Designing a minibinder for a Blastocatellia 3D domain-containing protein

The target is a 3D domain-containing protein from Blastocatellia, or possibly one domain of it: MRTKAATTSSAAGSFTATAYCLRGRTAMGHGVRRGIIAADPRVLRLGSTVNLAGSGYTGSYLVSDTGGRIKGRKIDIWVPSCAEAKRFGRRTVQVN

The starting binder is: MPAPHPRRWEYRANGSTLTVLIEDDAVTLTRTTPDGTPTTVILPNDDDDDDLRDVRFAMIDAME

Predicted complex (target, then binder):
């Protein structure tokens, strides 16, 4: 019998992403800033850093927030402008 | 088991303030113009994320 070792970064792969521009404190108590995302903490742990790829949002992001509608393989990317958030729409991104 | 605390968010532009209060069953969006006049929309907090996003951005567009 052979046990396969999973090659994981936990939960890496495709996520559905939106963006939000609202000001407030994240679930971890941080003030929002560029580089913060909201995620389902059962999928992406609060306090962890993930890499996003695609569409001008490539980079390192802190999982600092949660949301009632952000469950499973969904993330919400904080952006400083509501025009930017509207242009972002809904799209698939890669998370590593 | 602790109940979720309501989440309160805001956005400010051109003297107006949008406040979004997220509760278990409802999302309340209030826009207050510089003269103090509020406009309030209450939506169910359900799985229809597209309606919430559309209303939020329509209210923000009116601020800018």
């Amino acid at each position: 019998m052979r046990t396969k070792a999973a090659t994981t970064s936990s939960a890496a792969g495709s996520f559905t992403a939106t963006a939000y521009c609202l000001r407030g404190r994240t679930a971890m108590g941080h003030g929002v800033r560029r580089g913060i995302i909201a995620a389902d903490p059962r999928v992406l742990r609060l306090g962890s850093t993930v890499n996003l790829a695609g569409s001008g949002y490539t980079g390192s992001y802190l999982v600092s927030d949660t949301g009632g509608r952000i469950k499973g393989r969904k993330i919400d990317i904080w952006v400083p402008s509501c025009a930017e958030a509207k242009r972002f729409g809904r799209r698939t991104v890669q998370v590593n | 088991m602790p109940a979720p605390h309501p989440r309160r968010w805001e956005y400010r532009a051109n003297g107006s303030t949008l406040t979004v209060l997220i509760e278990d069953d409802a999302v309340t969006l209030t826009r207050t113009t510089p003269d103090g006049t509020p406009t309030t929309v209450i939506l169910p907090n359900d799985d229809d994320d597209d309606d919430l996003r559309d209303v939020r951005f329509a209210m923000i567009d009116a601020m800018e």

Nothing here is measured; all structures and binding effects are computational predictions.

The first mutant changes isoleucine 60 to methionine. Relative to the reference (the best design so far, initially the starting binder), it is predicted to bind far more weakly and is dropped. Ile60, in the binder's helix, packs against the target's Cys82. The mutant has no reliable placement on the target, though a long, flexible side chain may fit this spot less well than a compact one.

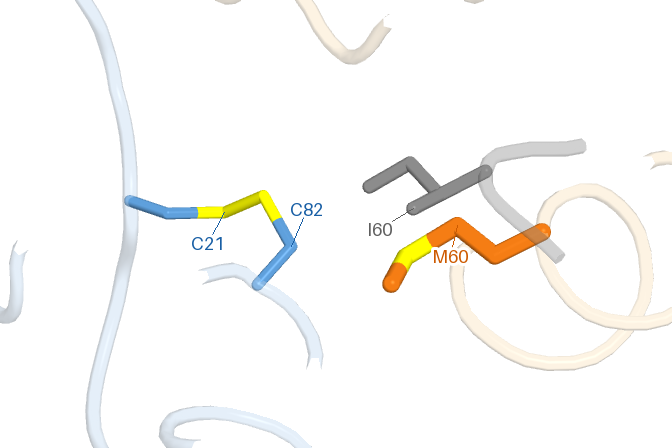
Isoleucine 60 to methionine near Cys21 and Cys82, with the old side chain gray, the new one orange and target residues blue. Only one of the repeated predictions is pictured each time, with dashes for its possible hydrogen bonds; the text counts only contacts that most of the models share.

Tyrosine 11 to threonine is worth a look, because it greatly impairs predicted binding. Tyr11 reaches the same target Cys82 from the binder's first strand. The new complex is uncertain, but threonine is plausibly too short to replace the ring. Tyrosine stays.

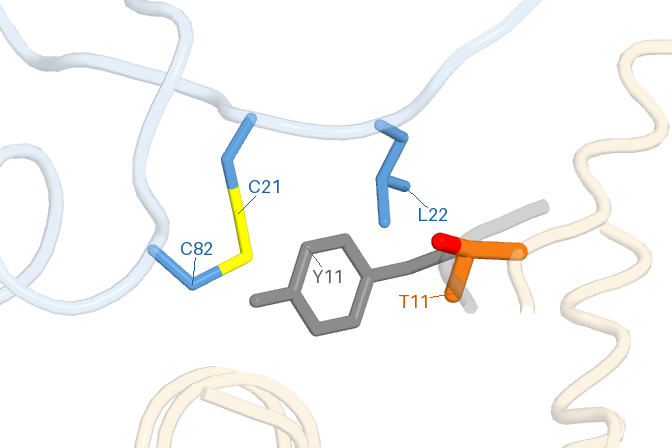
Tyrosine 11 to threonine, laid onto the earlier design's pose, near target Cys21, Leu22 and Cys82.

The binder bearing tryptophan 9 to lysine is expected to engage the target less tightly than the reference does. On the first strand, Trp9 lies against the target's Tyr20, Leu22, Arg23, Gly24 and Val32. Losing that broad surface may be costly in this background, although no dependable pose shows what lysine does instead. The replacement is set aside.

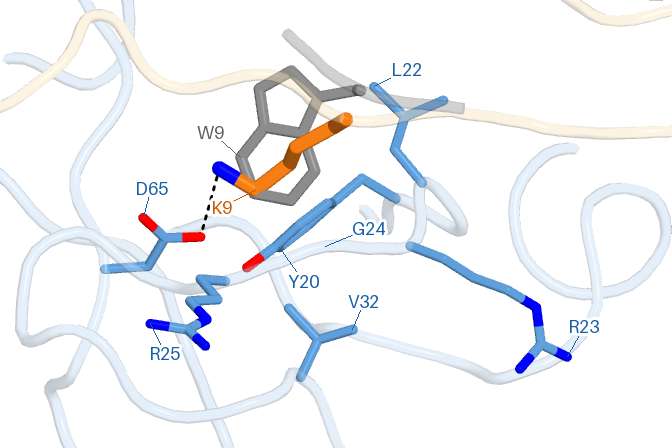
Tryptophan 9 to lysine, with target Tyr20, Leu22, Arg23, Val32 and Asp65.

Changing isoleucine 22 to glutamate makes the predicted interaction stronger. Ile22, on the second strand, has no consistent target contact, whereas glutamate forms a salt bridge with the target's Arg69. The binder's Asp49 also pairs with Arg69, and its Trp9 picks up target Arg25. An acid probably suits this positively charged neighborhood, and the mutant becomes the reference.

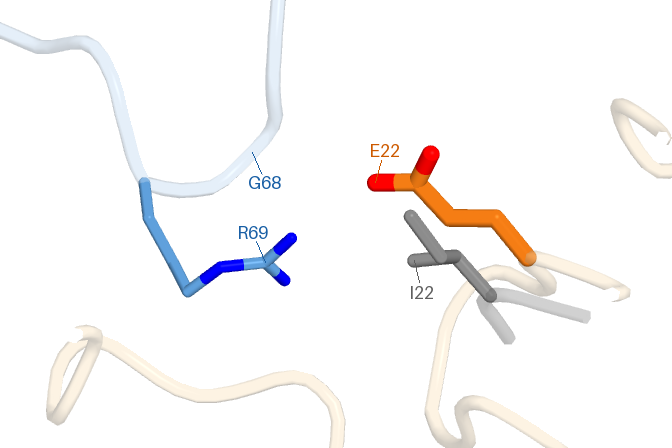
Isoleucine 22 to glutamate beside target Gly68 and Arg69.

Tryptophan 9 to lysine, tried on this reference, leaves predicted binding about the same. Lysine keeps the packing on target Tyr20, Leu22 and Arg23, gives up Gly24 and Val32, hydrogen-bonds to the Arg25 backbone and forms a salt bridge with Asp65. Elsewhere, the binder's Arg7 lets go of Arg25, and its Glu22 shifts from Arg69 to Gly67 and Gly68. Gains and losses seem to cancel, and tryptophan stays.

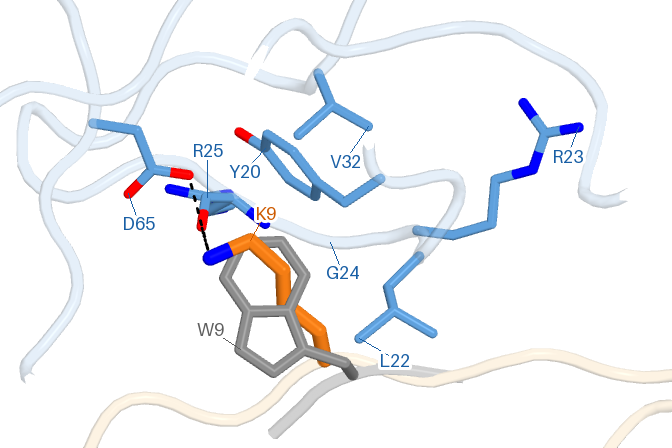
Tryptophan 9 to lysine among target Tyr20, Leu22, Arg23, Arg25 and Asp65.

With arginine 7 to asparagine, the binder is predicted to hold the target less tightly. Arg7, on the first strand, hydrogen-bonds to the backbone of target Arg25 and Thr66 and pairs with Asp65. Short, neutral asparagine presumably cannot do the same, though its placement is unresolved. Arginine is kept.

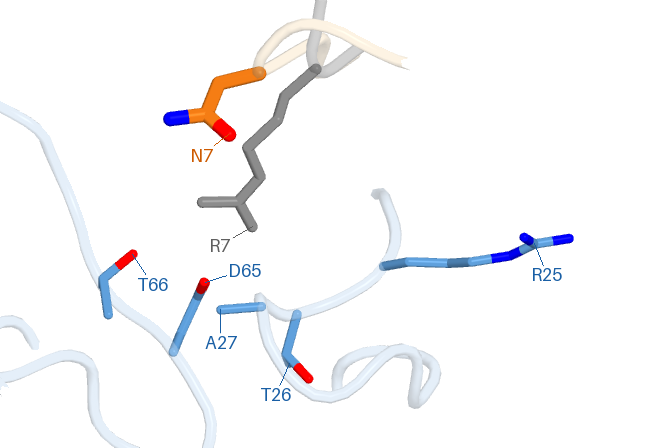
Arginine 7 to asparagine near target Arg25, Asp65 and Thr66.

Relative to the reference, leucine 52 to phenylalanine makes the modelled interaction neither stronger nor weaker. Either side chain packs from the helix against the target's Arg69. That residue gains a hydrogen bond from the binder's Pro44 backbone but loses its salt bridge to Glu22. The ring offers no evident advantage and is not adopted.

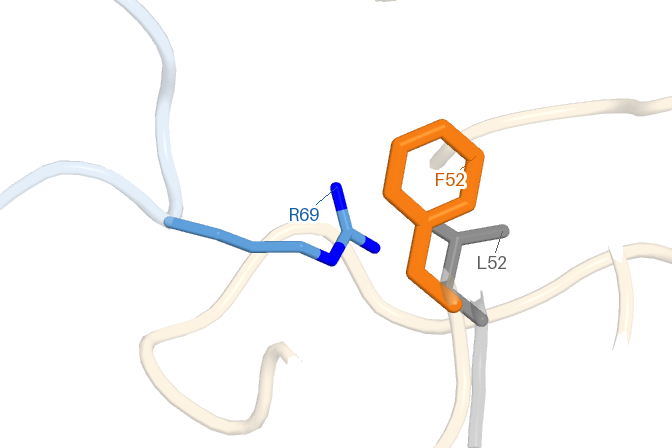
Leucine 52 to phenylalanine against target Arg69.

Aspartate 61 to serine is worth a look, because it hardly moves predicted binding. At this helix position, a salt bridge with the target's Lys86 becomes a hydrogen bond, while the binder's Arg53 gains a salt bridge with target Asp76. A small polar partner may be enough for Lys86, but the reference is unchanged.

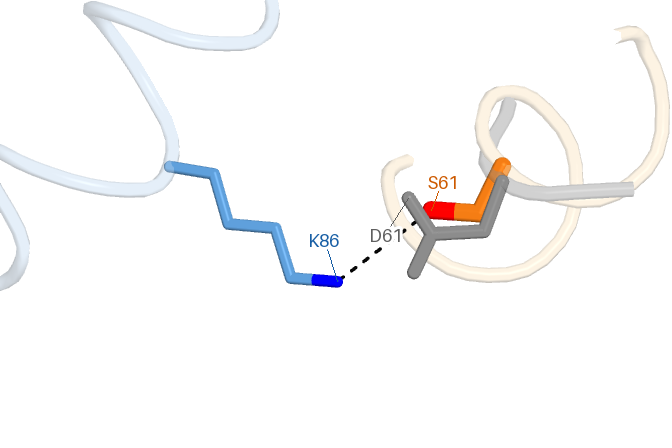
Aspartate 61 to serine beside target Lys86.

The binder bearing glutamate 22 to methionine and aspartate 49 to glutamate is expected to engage less tightly. Methionine loses the salt bridge to target Arg69 and only grazes Gly68. In the helix, Asp49 pairs with the target's Arg69, Lys74 and Arg90, while the longer glutamate still packs on Arg69 but pairs only with Lys74. Reduced charge pairing may be responsible, though the replacements cannot be judged separately. Both are dropped.

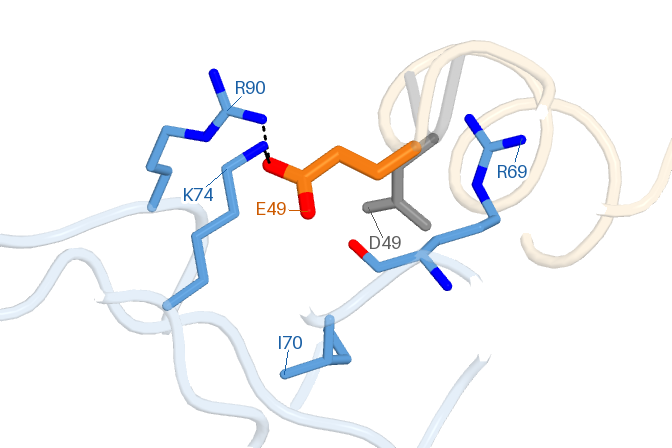
Aspartate 49 to glutamate among target Arg69, Ile70, Lys74 and Arg90.

Together, asparagine 45 to alanine and aspartate 47 to glycine strengthen the predicted interaction. Both sit in the loop before the binder's helix and previously just brush the target. Now their backbones, and that of Pro44, hydrogen-bond to the target's Arg69, which loses its salt bridges to the binder's Glu22 and Asp49. Smaller residues may let the loop settle around the arginine. This pair becomes part of the reference.

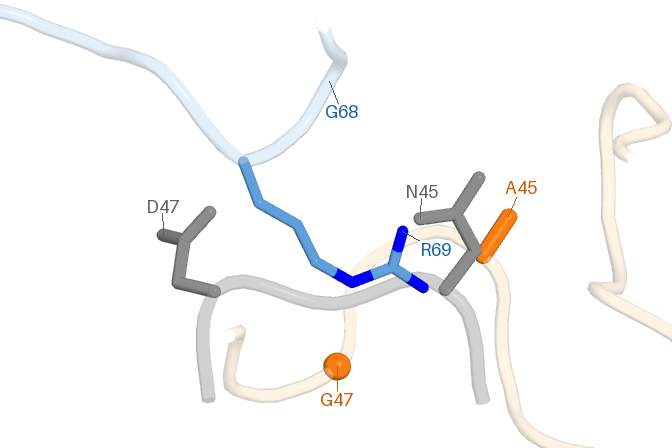
Asparagine 45 to alanine and aspartate 47 to glycine beside target Gly68 and Arg69.

Next come tyrosine 11 to phenylalanine and aspartate 46 to alanine, which together impair predicted binding. Phenylalanine still packs against the target's Cys82, and loop position 46 makes only glancing contact with Arg69 either way. The contacts do not explain the decline, and neither replacement is kept.

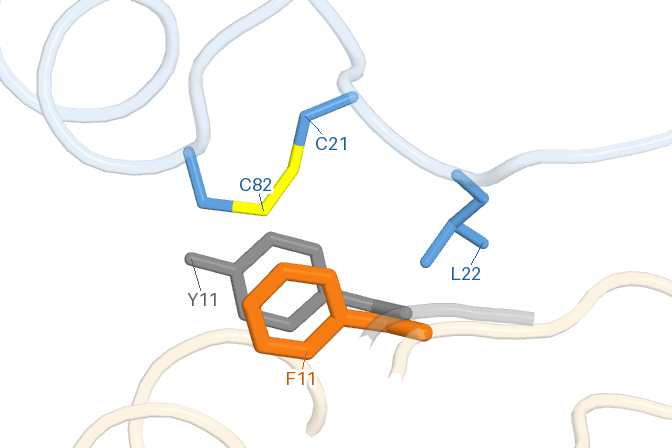
Tyrosine 11 to phenylalanine near target Cys21, Leu22 and Cys82.

The binder bearing histidine 5 to tyrosine is modelled to engage about as tightly as the reference. His5, in the N-terminal loop, has no lasting target contact, and tyrosine merely skims the target's Gly68. The position seems peripheral, and the reference stands.

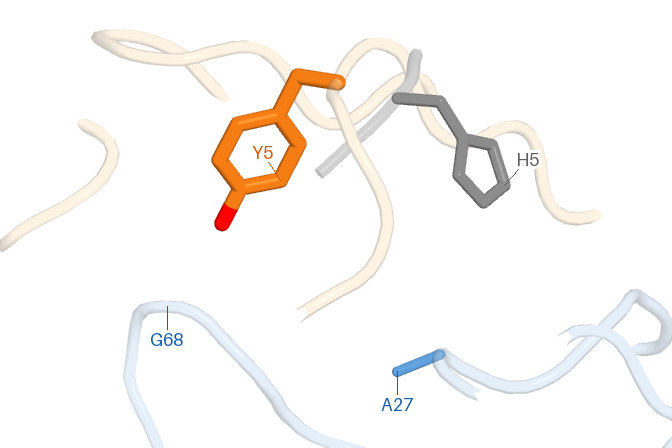
Histidine 5 to tyrosine near target Ala27 and Gly68.

Combining arginine 7 to lysine, glutamate 10 to tyrosine and isoleucine 60 to leucine makes the predicted interaction weaker. Lysine keeps the salt bridge with target Asp65 but loses the hydrogen bonds to Arg25 and Thr66. Tyrosine preserves the backbone pairing with target Arg23 and adds packing there, and leucine still meets Cys82. Arginine's richer hydrogen bonding may be missed, but no single replacement can be blamed. All are discarded.

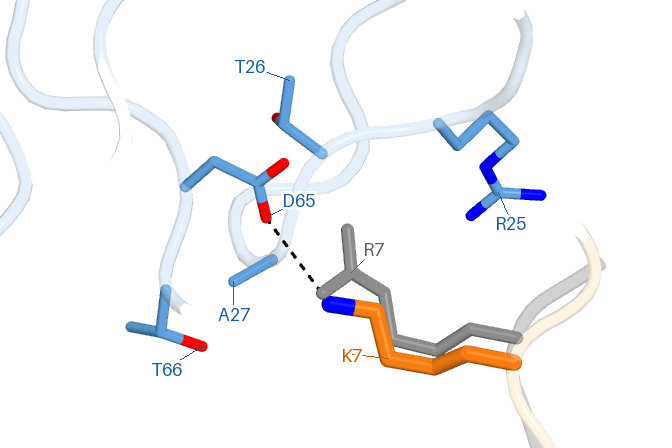
Arginine 7 to lysine near target Arg25, Asp65 and Thr66.

Tryptophan 9 to lysine is worth another look, because on the current reference it greatly improves predicted binding. As before, lysine packs against target Tyr20, Leu22 and Arg23, bonds to the Arg25 backbone in place of the binder's Arg7, and pairs with Asp65. This time the binder's Asp46 backbone also bonds to target Arg69. Lysine's own contacts match its earlier, neutral showing, so the benefit probably depends on the remodelled loop at 45 and 47. This mutant is the new reference.

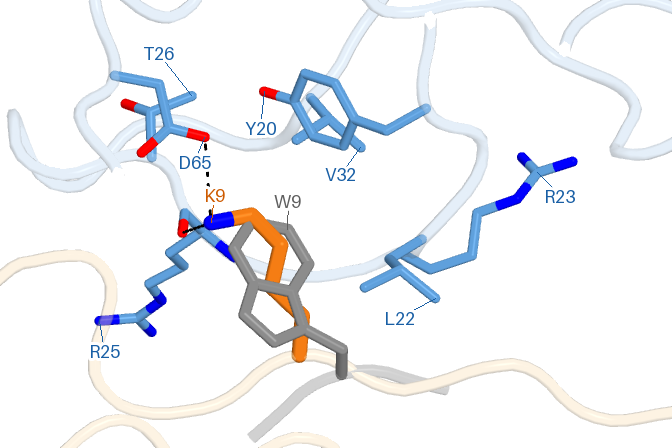
Tryptophan 9 to lysine with target Tyr20, Leu22, Arg23, Arg25 and Asp65.

The binder bearing histidine 5 to tyrosine, aspartate 50 to alanine and arginine 53 to lysine is predicted to engage more tightly. Tyr5 makes no consistent contact. In the helix, alanine gives up a salt bridge with target Arg90, and lysine keeps the Thr18 packing and Asp76 salt bridge but loses a hydrogen bond to the Ala19 backbone. The gain may arise elsewhere: the binder's Pro2 now packs against target Leu46, its Ala3 pairs backbones with Ala27, and its Asp49 rests against Ile70. The replacements share the credit and are all carried forward.

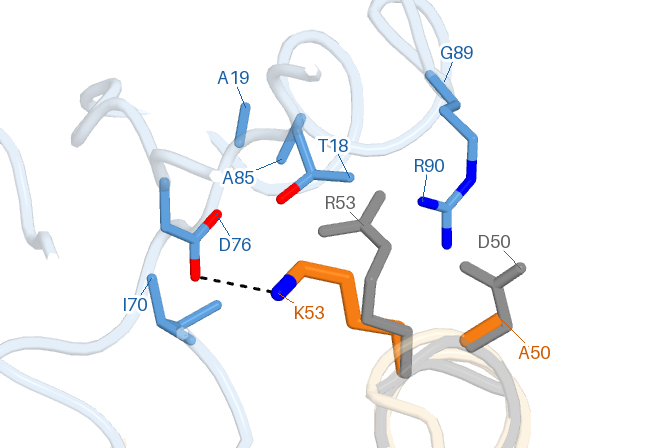
Arginine 53 to lysine and aspartate 50 to alanine near target Thr18, Ala19, Asp76 and Arg90.

Relative to the reference, alanine 45 to arginine with arginine 56 to isoleucine leaves the computed interaction much the same. Arg45 firms up a slight contact, packing against target Gly68 and bonding to Arg69 through its backbone. Isoleucine, in the helix, packs against target Leu22 as arginine did. The binder's Arg7 and Lys53 lose packing on target Ala27 and Thr18, respectively, perhaps offsetting any gain. Neither replacement is adopted.

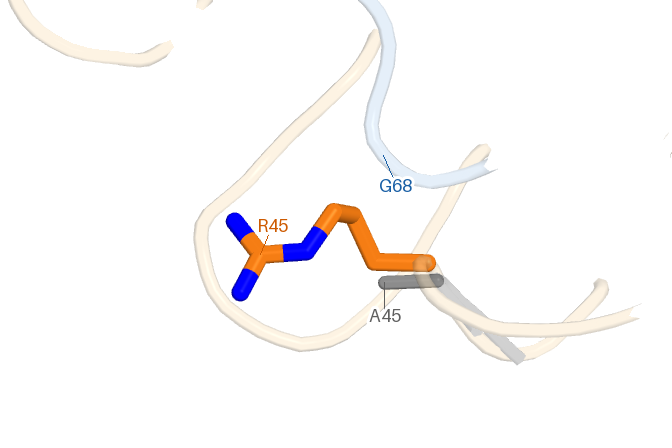
Alanine 45 to arginine beside target Gly68.

The combination of leucine 43 to glutamate, aspartate 48 to glutamate and aspartate 61 to glutamate sharply impairs predicted binding. Position 43, on the fourth strand, stays marginal, and Glu61 keeps the salt bridge with target Lys86 while adding packing. In the loop, however, positions 48 and 46 both lose their backbone hydrogen bonds to target Arg69, and Asp49 leaves target Ile70. A disturbed loop is a plausible cause, though no replacement is isolated. The reference stays.

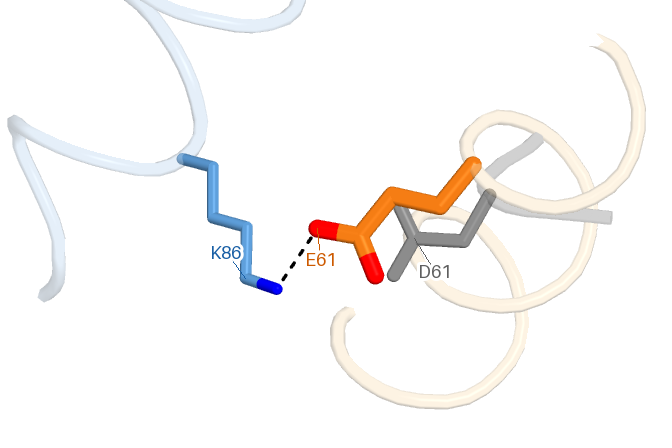
Aspartate 61 to glutamate beside target Lys86.

The binder bearing aspartate 46 to glycine is expected to engage far less tightly. The Asp46 backbone hydrogen-bonds to target Arg69, whereas glycine makes no stable contact, and the binder's Asp49 again slips off Ile70. Since glycine has the same backbone groups, the aspartate side chain probably helps hold the loop in shape. It is retained.

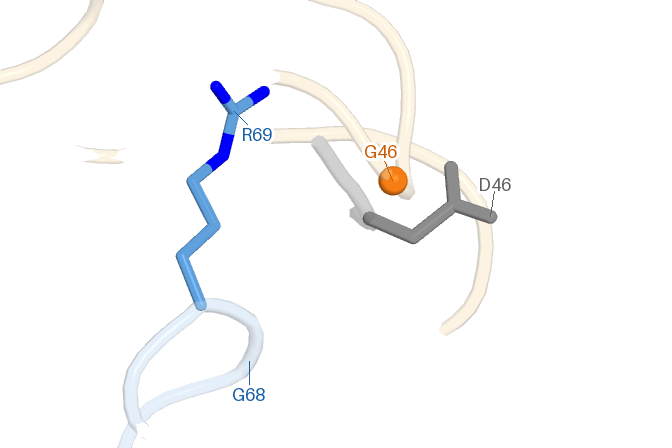
Aspartate 46 to glycine near target Gly68 and Arg69.

The best design overall carries Tyr5, Lys9, Glu22, Ala45, Gly47, Ala50 and Lys53. It has a confidently modelled interface and is predicted to bind far better than the starting binder: MPAPYPRRKEYRANGSTLTVLEEDDAVTLTRTTPDGTPTTVILPADGDDADLKDVRFAMIDAME

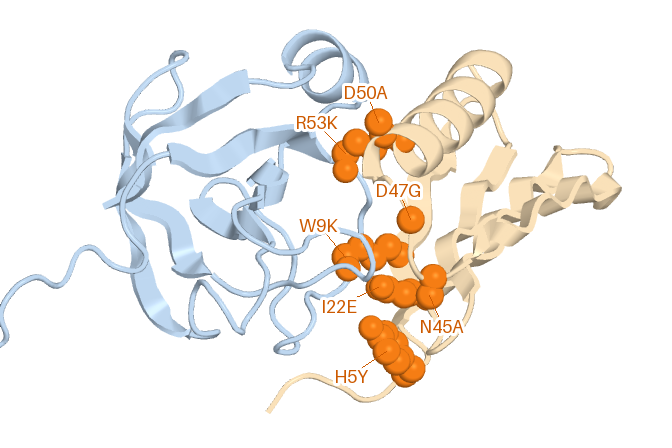
The final complex, with the target pale blue, the binder pale orange and side chains that differ from the start as orange spheres.

The predictions favor a binder loop that holds the target's Arg69 through the backbones of Pro44, Asp46 and Asp48, with Ala45 and Gly47 between them and Leu52 packing nearby. They also favor acids here: binder Glu22 ends up bonded to the target's Gly68 backbone, and Asp49 pairs with its Lys74. On the binder's first strand, they favor arginine at 7 for target Thr66 and Ala27, backbone pairing from 10 to Arg23, and lysine at 9 for Asp65, though lysine helps only once the loop is remodelled.

The target's Cys82 appears to want the binder's aromatic Tyr11 and branched Ile60. Binder Val20 and Arg56 cover target Leu22, and Phe57 covers Ala85 and Lys86, although Val20 and Phe57 are never varied. A base at binder 53 meets target Asp76, and a polar residue at 61 meets Lys86. The predictions most clearly disfavor methionine at 60, threonine at 11, asparagine at 7 and glycine at 46, and they suggest caution with lengthening Asp48 or Asp49.